# A minibinder for the DAGKc domain of acylglycerol kinase

The binder covered an exposed strand and the neighbouring helices of its target, the DAGKc domain of human mitochondrial acylglycerol kinase. All structures and effects on binding were computed, so they are plausible estimates and not measurements.

Target sequence: AQVKKATVFLNPAACKGKARTLFEKNAAPILHLSGMDVTIVKTDYEGQAKKLLELMENTDVIIVAGGDGTLQEVVTGVLRRTDEATFSKIPIGFIPLGETSSLSHTLFAESGNKVQHITDATLAIVKGETVPLDVLQIKGEK

Starting binder, 80 residues: MLRYRRVEDDFDLEEARRYFRDADRVVAFRLADGDDFGLYLAVFYKNGKPRRFLFIVNAEDDPERLVRRFERILRELASR

Backbone model:
């Protein structure tokens, strides 16, 4: 099978600075064992992922490793691309590294712990399981 | 993984209700961005699994009005 290129946007500040360790310990091994060609982009400041997504070159999978704010930046970045119609065909994986009332608590409302949620999310990415993400932009509403 | 699909501008309350009808649990987040306003991310569950995500972006206008509209929809559906 063809080697898939995955670009990971990692917010190391998430989860009180623990996001990098959580990703490296619980998600990265699964991605590597899957045979993906993984590039990790660590964000430095709020809004950076959005700008990077507006300008980045093609990849087979985009992986957001962070909280709902990072996911929002990535989705907005795709929305802002001039080639949105084509670029949006790239699936977006989400590895929940947020701490508080974040997507991680919502997506995995079962009593599982954070490590289990991270590994489950990563396995779903490797298996290619998808869920629709409808994106609605509302302009100047009246 | 999430499969991005742009929703047409003619999205209305009836279409929103269809999302809620196909789900047994819905959770929504209010999001904000300094340059744009991401207003909601809603997750629609069926049988304990996330089946659909809805992301709403309002780039230039009063996002609180949009949020109040969606909150009203959510309250109306929850009262059934």
């Amino acid at each position: 099978a063809q080697v898939k290129k995955a670009t990971v946007f990692l917010n190391p500040a998430a989860c009180k600075g623990k996001a990098r360790t959580l990703f490296e310990k619980n998600a990265a091994p699964i991605l590597h064992l899957s045979g993906m060609d993984v590039t990790i982009v660590k964000t430095d400041y709020e809004g950076q992922a959005k700008k990077l997504l507006e300008l980045m070159e093609n990849t087979d999978v985009i992986i957001v490793a962070g909280g709902d704010g990072t996911l929002q930046e990535v989705v907005t970045g795709v929305l802002r691309r001039t080639d949105e119609a084509t670029f949006s065909k790239i699936p977006i994986g989400f590895i929940p590294l947020g701490e508080t009332s974040s997507l991680s608590h919502t997506l995995f409302a079962e009593s599982g712990n954070k490590v289990q949620h991270i590994t489950d999310a990563t396995l779903a990415i490797v298996k290619g399981e998808t869920v629709p993400l409808d994106v609605l932009q509302i302009k100047g509403e009246k | 993984m999430l499969r991005y699909r742009r929703v047409e501008d003619d999205f209305d309350l009836e279409e929103a209700r269809r999302y809620f009808r196909d789900a047994d649990r819905v959770v929504a987040f209010r999001l904000a961005d300094g340059d744009d306003f991401g207003l909601y991310l809603a997750v629609f569950y069926k049988n304990g699994k996330p089946r659909r995500f809805l992301f709403i972006v309002n780039a230039e206008d009063d996002p609180e009005r949009l949020v109040r509209r969606f909150e009203r929809i959510l309250r109306e559906l929850a009262s059934r």

Binder strands 1 and 4 formed backbone hydrogen bonds along the target segment from E129 to I138, while strand 2 lay against the helices bearing target Q72 and T106. Each mutant was compared with the parent sequence, the best design up to that point.

## 1. Positions 11 and 31

F to I at position 11 and L to M at position 31 left predicted binding essentially unchanged, and the parent sequence was kept. In a binder loop, I11 touched target L136 as phenylalanine had, suggesting that the ring was dispensable. On strand 2, M31 kept contact with target D68 but lost Q72.

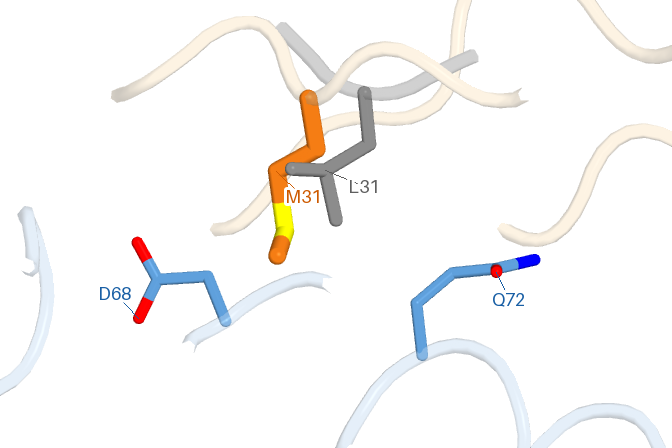
L to M at position 31 near target D68 and Q72, with the old side chain gray, the new one orange and target residues blue. Dashes in these pictures mark polar contacts in a single prediction; a bond that most other predictions lack is treated as absent in the text.

## 2. Positions 1 and 5

M to W at position 1 and R to H at position 5 caused a large predicted loss. On strand 1, M1 had nestled among target P91, I92, G93 and I125, and R5 had formed a salt bridge with target D134. The mutant could not be placed reliably. Tryptophan may have been too bulky, and histidine too short and too rarely charged.

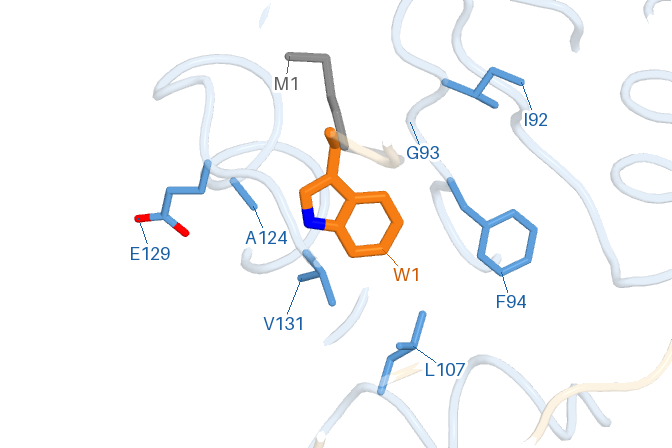
M to W at position 1, with target I92, G93, L107 and V131.

## 3. Positions 9, 53 and 56

With D to H at position 9, F to H at position 53 and I to T at position 56, predicted binding was reduced. Binder D9 had only grazed the target, but on strand 4, F53 had covered target L107, V131 and L133, and I56 had met target L136 and I138. Polar replacements probably suited these hydrophobic surfaces less well, although the new pose was uncertain.

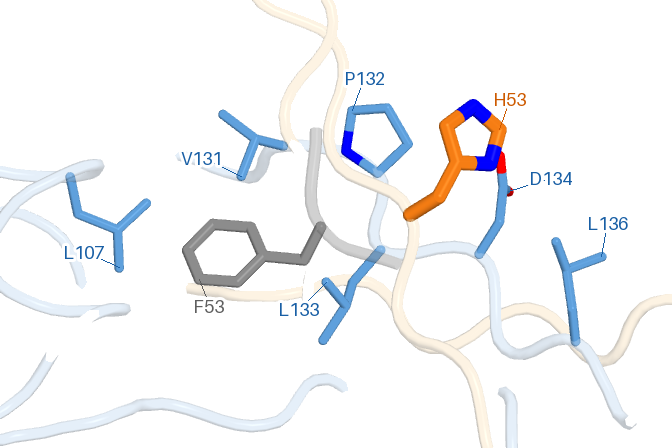
F to H at position 53, with target L107, V131 and L133.

## 4. Positions 57 and 58

The mutant with V to A at position 57 and N to E at position 58 scored far below the parent sequence. Binder V57 had rested against target L79 and paired with the backbone of L136 and I138, whereas loop residue N58 made little contact. No dependable pose emerged. Alanine, smaller and a poorer strand former, may have loosened the end of strand 4.

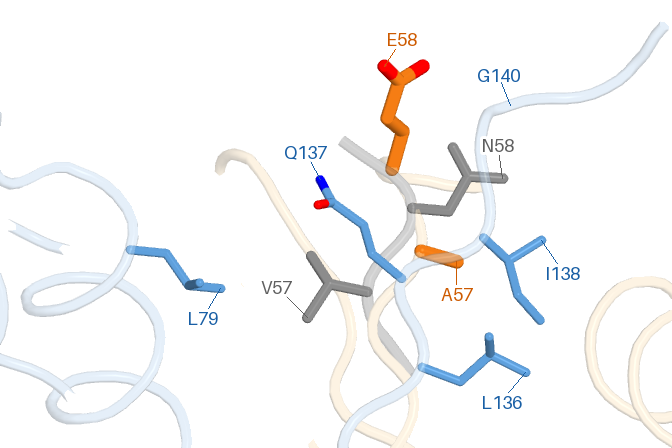
V to A at position 57 and N to E at position 58, with target L79, L136 and I138.

## 5. Positions 31 and 58

L to M at position 31 and N to D at position 58 produced a large predicted gain, and this mutant became the parent sequence. The pose shifted. Binder M31 kept target Q72 and exchanged D68 for hydrophobic V75, while D58 gained a backbone hydrogen bond to target I138. Methionine had brought no gain in mutant 1, which points to D58 or the combination.

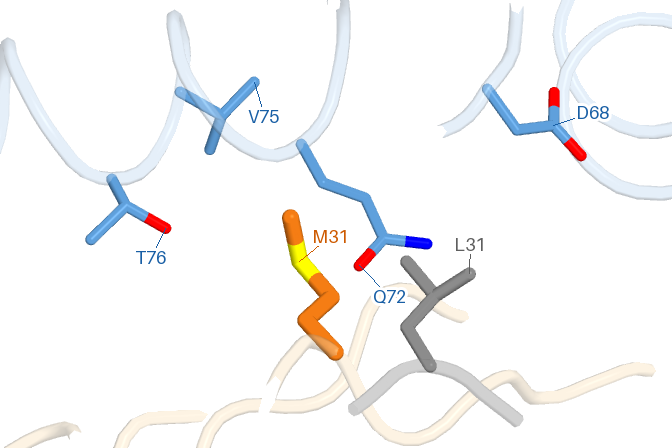
L to M at position 31, with target D68, Q72, V75 and T76.

## 6. Positions 1 and 57

The modelled interface deteriorated sharply with M to N at position 1 and V to Y at position 57. Binder M1 had occupied the site around target I92 and I125, and V57 had touched target I138. Short, polar asparagine may have filled the first site poorly, or tyrosine crowded the second, but the pose was too uncertain to tell.

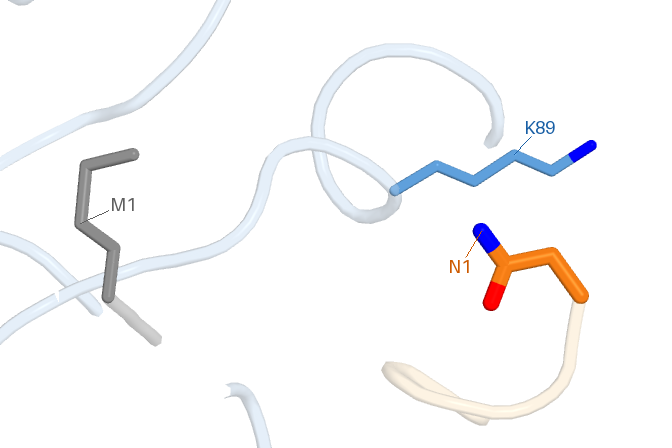
M to N at position 1 near target K89, with the old binder laid onto the new pose.

## 7. Positions 28 and 33

A to G at position 28 and D to R at position 33 made the design less likely to bind, by the model. Neither strand 2 position had held a steady contact, and afterwards G28 merely brushed target T106. Elsewhere, binder Y4 lost target V75, V78 and L79. Glycine may have destabilized the strand, but local contacts did not explain the loss.

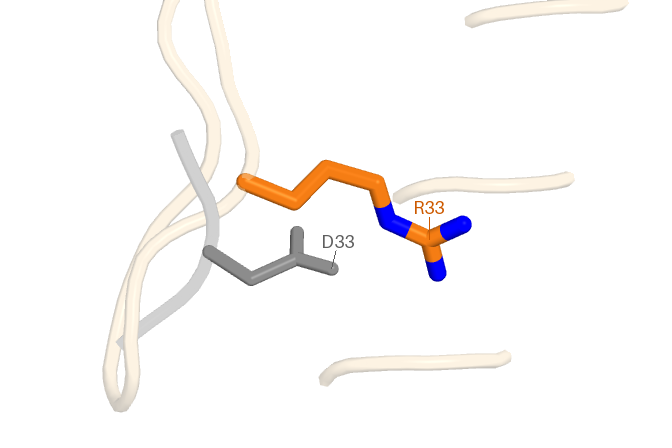
D to R at position 33, with no target residue near enough to draw.

## 8. Positions 4, 7 and 11

Predicted binding was improved by Y to L at position 4, V to I at position 7 and F to I at position 11, and all were carried forward. On strand 1, L4 retained target S88, L133 and V135 but gave up other tyrosine contacts, including the hydrogen bond to target V75. In the loop, I7 added contact with target D134, and I11 moved from target L136 to I138. These aliphatic side chains may together have fitted the target strand better.

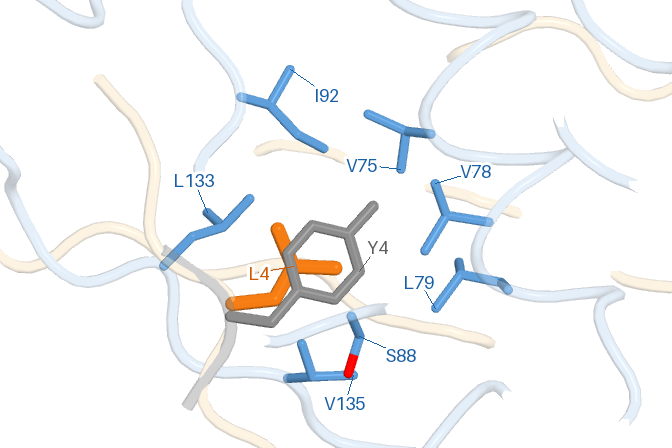
Y to L at position 4, with target V75, S88, L133 and V135.

## 9. Positions 53 and 55

A large predicted loss followed F to I at position 53 and F to Y at position 55. Both phenylalanines had lain against target L136. Their replacements turned toward target L133 and formed backbone hydrogen bonds with D134, and binder Y55 also reached target V75, T76 and L79. This resembled the starting design, suggesting that strand 4 had slipped back to a less favorable register, or alignment with the target strand.

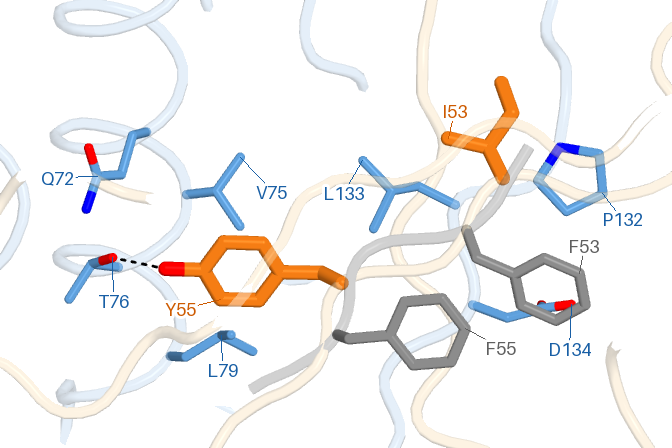
F to I at position 53 and F to Y at position 55 near target T76, L133 and D134, with the old binder laid onto the new pose.

## 10. Positions 8 and 11

With E to A at position 8 and I to V at position 11, the mutant scored about level with the parent sequence, which was retained. Binder A8 lost target V135 and L136 but kept its backbone bond to Q137. Binder V11 preserved the isoleucine's contacts and added target L136, so the changes in this loop may have offset each other.

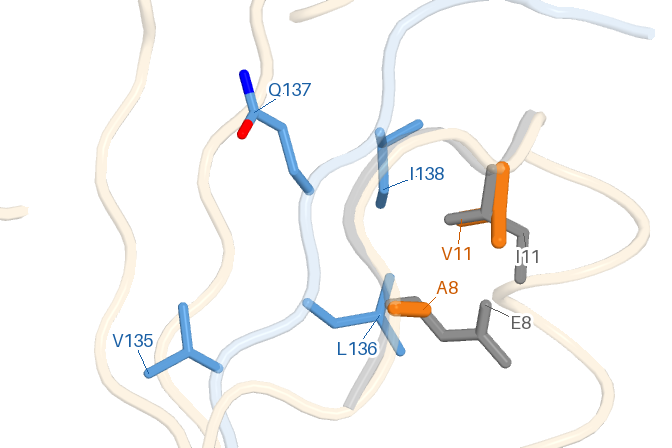
E to A at position 8 and I to V at position 11, along target V135 to I138.

## 11. Positions 29 and 33

The modelled interface improved slightly with F to H at position 29 and D to R at position 33, giving a new parent sequence. On strand 2, H29 kept a ring against target S102, L103 and T106 and added a hydrogen bond to T106. A polar ring plausibly suited this partly polar patch. Binder position 33 still made no steady contact, although an indirect contribution could not be excluded.

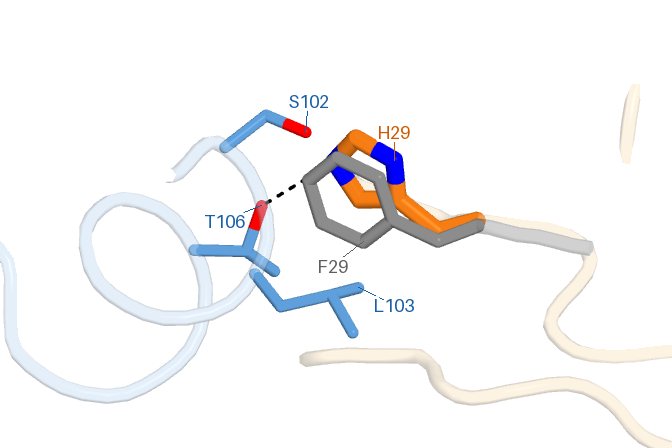
F to H at position 29, with target S102, L103 and T106.

## 12. Positions 8, 38 and 40

E to A at position 8, G to Q at position 38 and Y to W at position 40 reduced predicted binding. Binder A8 kept its backbone bonds but no longer touched target L136. Positions 38 and 40, on strand 3, had no lasting target contact before or after. Since A8 was tolerated in mutant 10, their added bulk may have disturbed the binder's own fold.

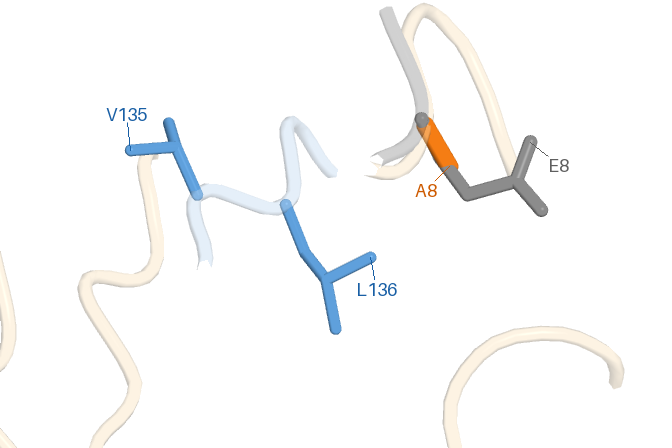
E to A at position 8, with target V135 and L136.

## 13. Positions 38 and 73

G to Q at position 38 and I to R at position 73 left the design far less likely to bind, by the model. Binder Q38 stayed off the interface. On helix 2, R73 newly reached target I138 and K139 and formed a salt bridge with E141, while binder L2, R6 and I7 lost contacts. Removing the isoleucine or glycine may have cost more within the fold than the salt bridge returned.

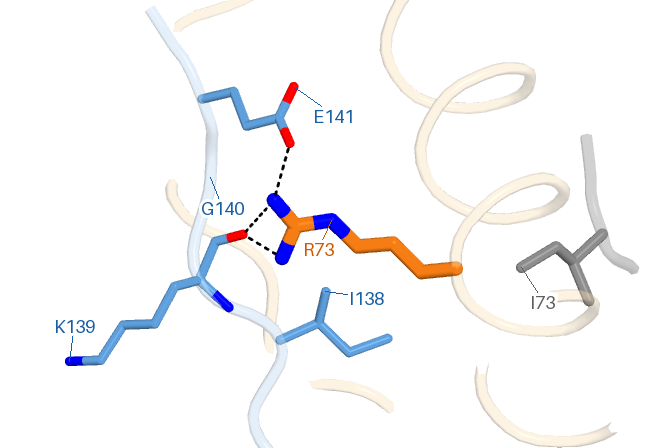
I to R at position 73 near target I138, K139 and E141, with the old binder laid onto the new pose.

## 14. Positions 10, 32 and 53

Predicted binding was greatly reduced by D to E at position 10, A to S at position 32 and F to H at position 53. In a shifted pose, binder E10 lost target K139, and S32 only skimmed target G69. Binder H53 left target L136 for T106 and L133 and paired with the D134 backbone, suggesting the same slippage as in mutant 9.

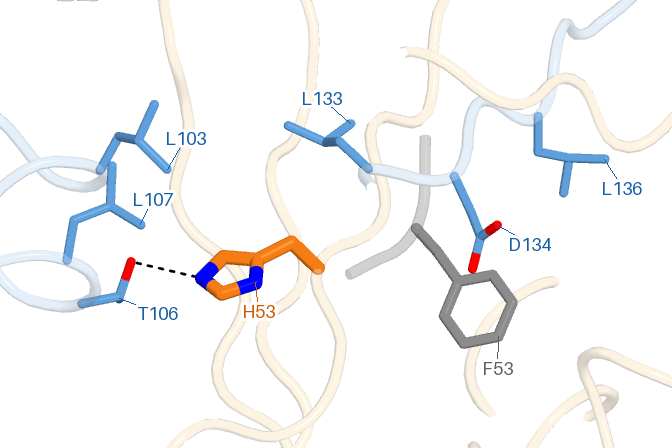
F to H at position 53, with target T106, L133, D134 and L136.

## 15. Positions 31, 32 and 55

The mutant combining M to S at position 31, A to S at position 32 and F to L at position 55 scored far below the parent sequence. The pose moved, and neither serine held the target firmly, whereas M31 had engaged target Q72 and V75. Binder L55 turned its side chain from target L136 to V75 and L133. Lost methionine packing, a displaced strand 4 or both could have been responsible.

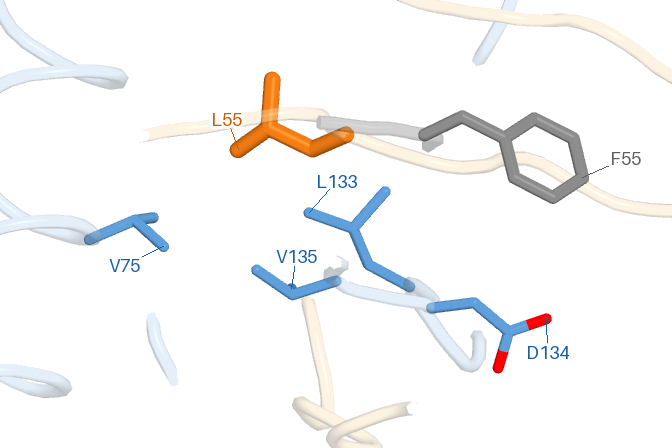
F to L at position 55 near target V75 and L133, with the old binder laid onto the new pose.

## 16. Positions 14, 31 and 53

With E to R at position 14, M to E at position 31 and F to Y at position 53, the modelled interface deteriorated severely. On helix 1, R14 lost the backbone bond to target E141, and charged E31 lost target Q72 and V75. As the pose shifted, binder Y53 left target L136 for the patch around L107 and hydrogen-bonded to T106. These new contacts apparently did not compensate.

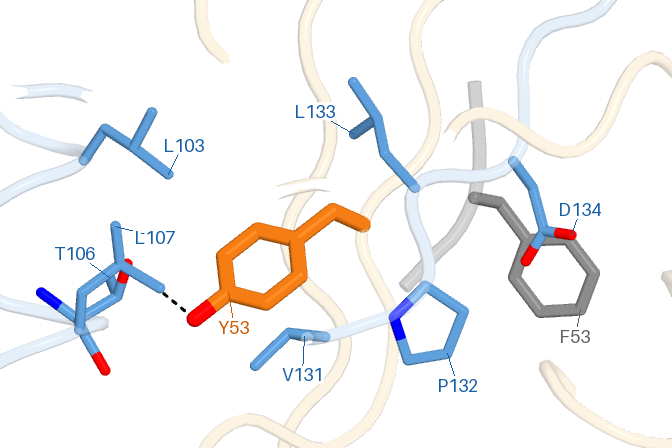
F to Y at position 53, with target L103, T106, L107 and L133.

## The resulting design and what the target wanted

Mutant 11 was the best design, with predicted binding far above the start and a confidently modelled interface. It carried L4, I7, I11, H29, M31, R33 and D58.

Final binder: MLRLRRIEDDIDLEEARRYFRDADRVVAHRMARGDDFGLYLAVFYKNGKPRRFLFIVDAEDDPERLVRRFERILRELASR

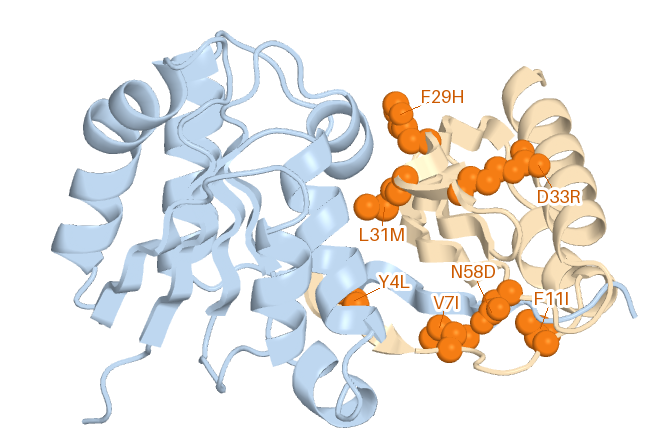
The final complex, with the target pale blue, the binder pale orange and side chains that differ from the start as orange spheres.

The predictions favored extensive backbone pairing along target E129 to E141, supplied by binder strand 1, the following loop and, from the other side, R52, L54, I56 and D58. Because substitutions always came in groups, individual side-chain preferences remained inferences.

Hydrophobic packing was favored around this pairing: methionine at position 1 beside target I92, aliphatic residues at positions 4, 7 and 11, methionine at position 31 against target Q72 and V75, and phenylalanines at positions 53 and 55 against target L136. Histidine at position 29 appeared to suit target T106, and binder arginines complemented target E84, D134 and E141.

The predictions disfavored mutants with very bulky or polar residues at position 1, polar residues at position 31, replacements at positions 53, 55 or 57, or changes likely to strain the binder's fold. New hydrogen bonds and salt bridges were no assurance of a predicted gain, especially when the strand pairing moved.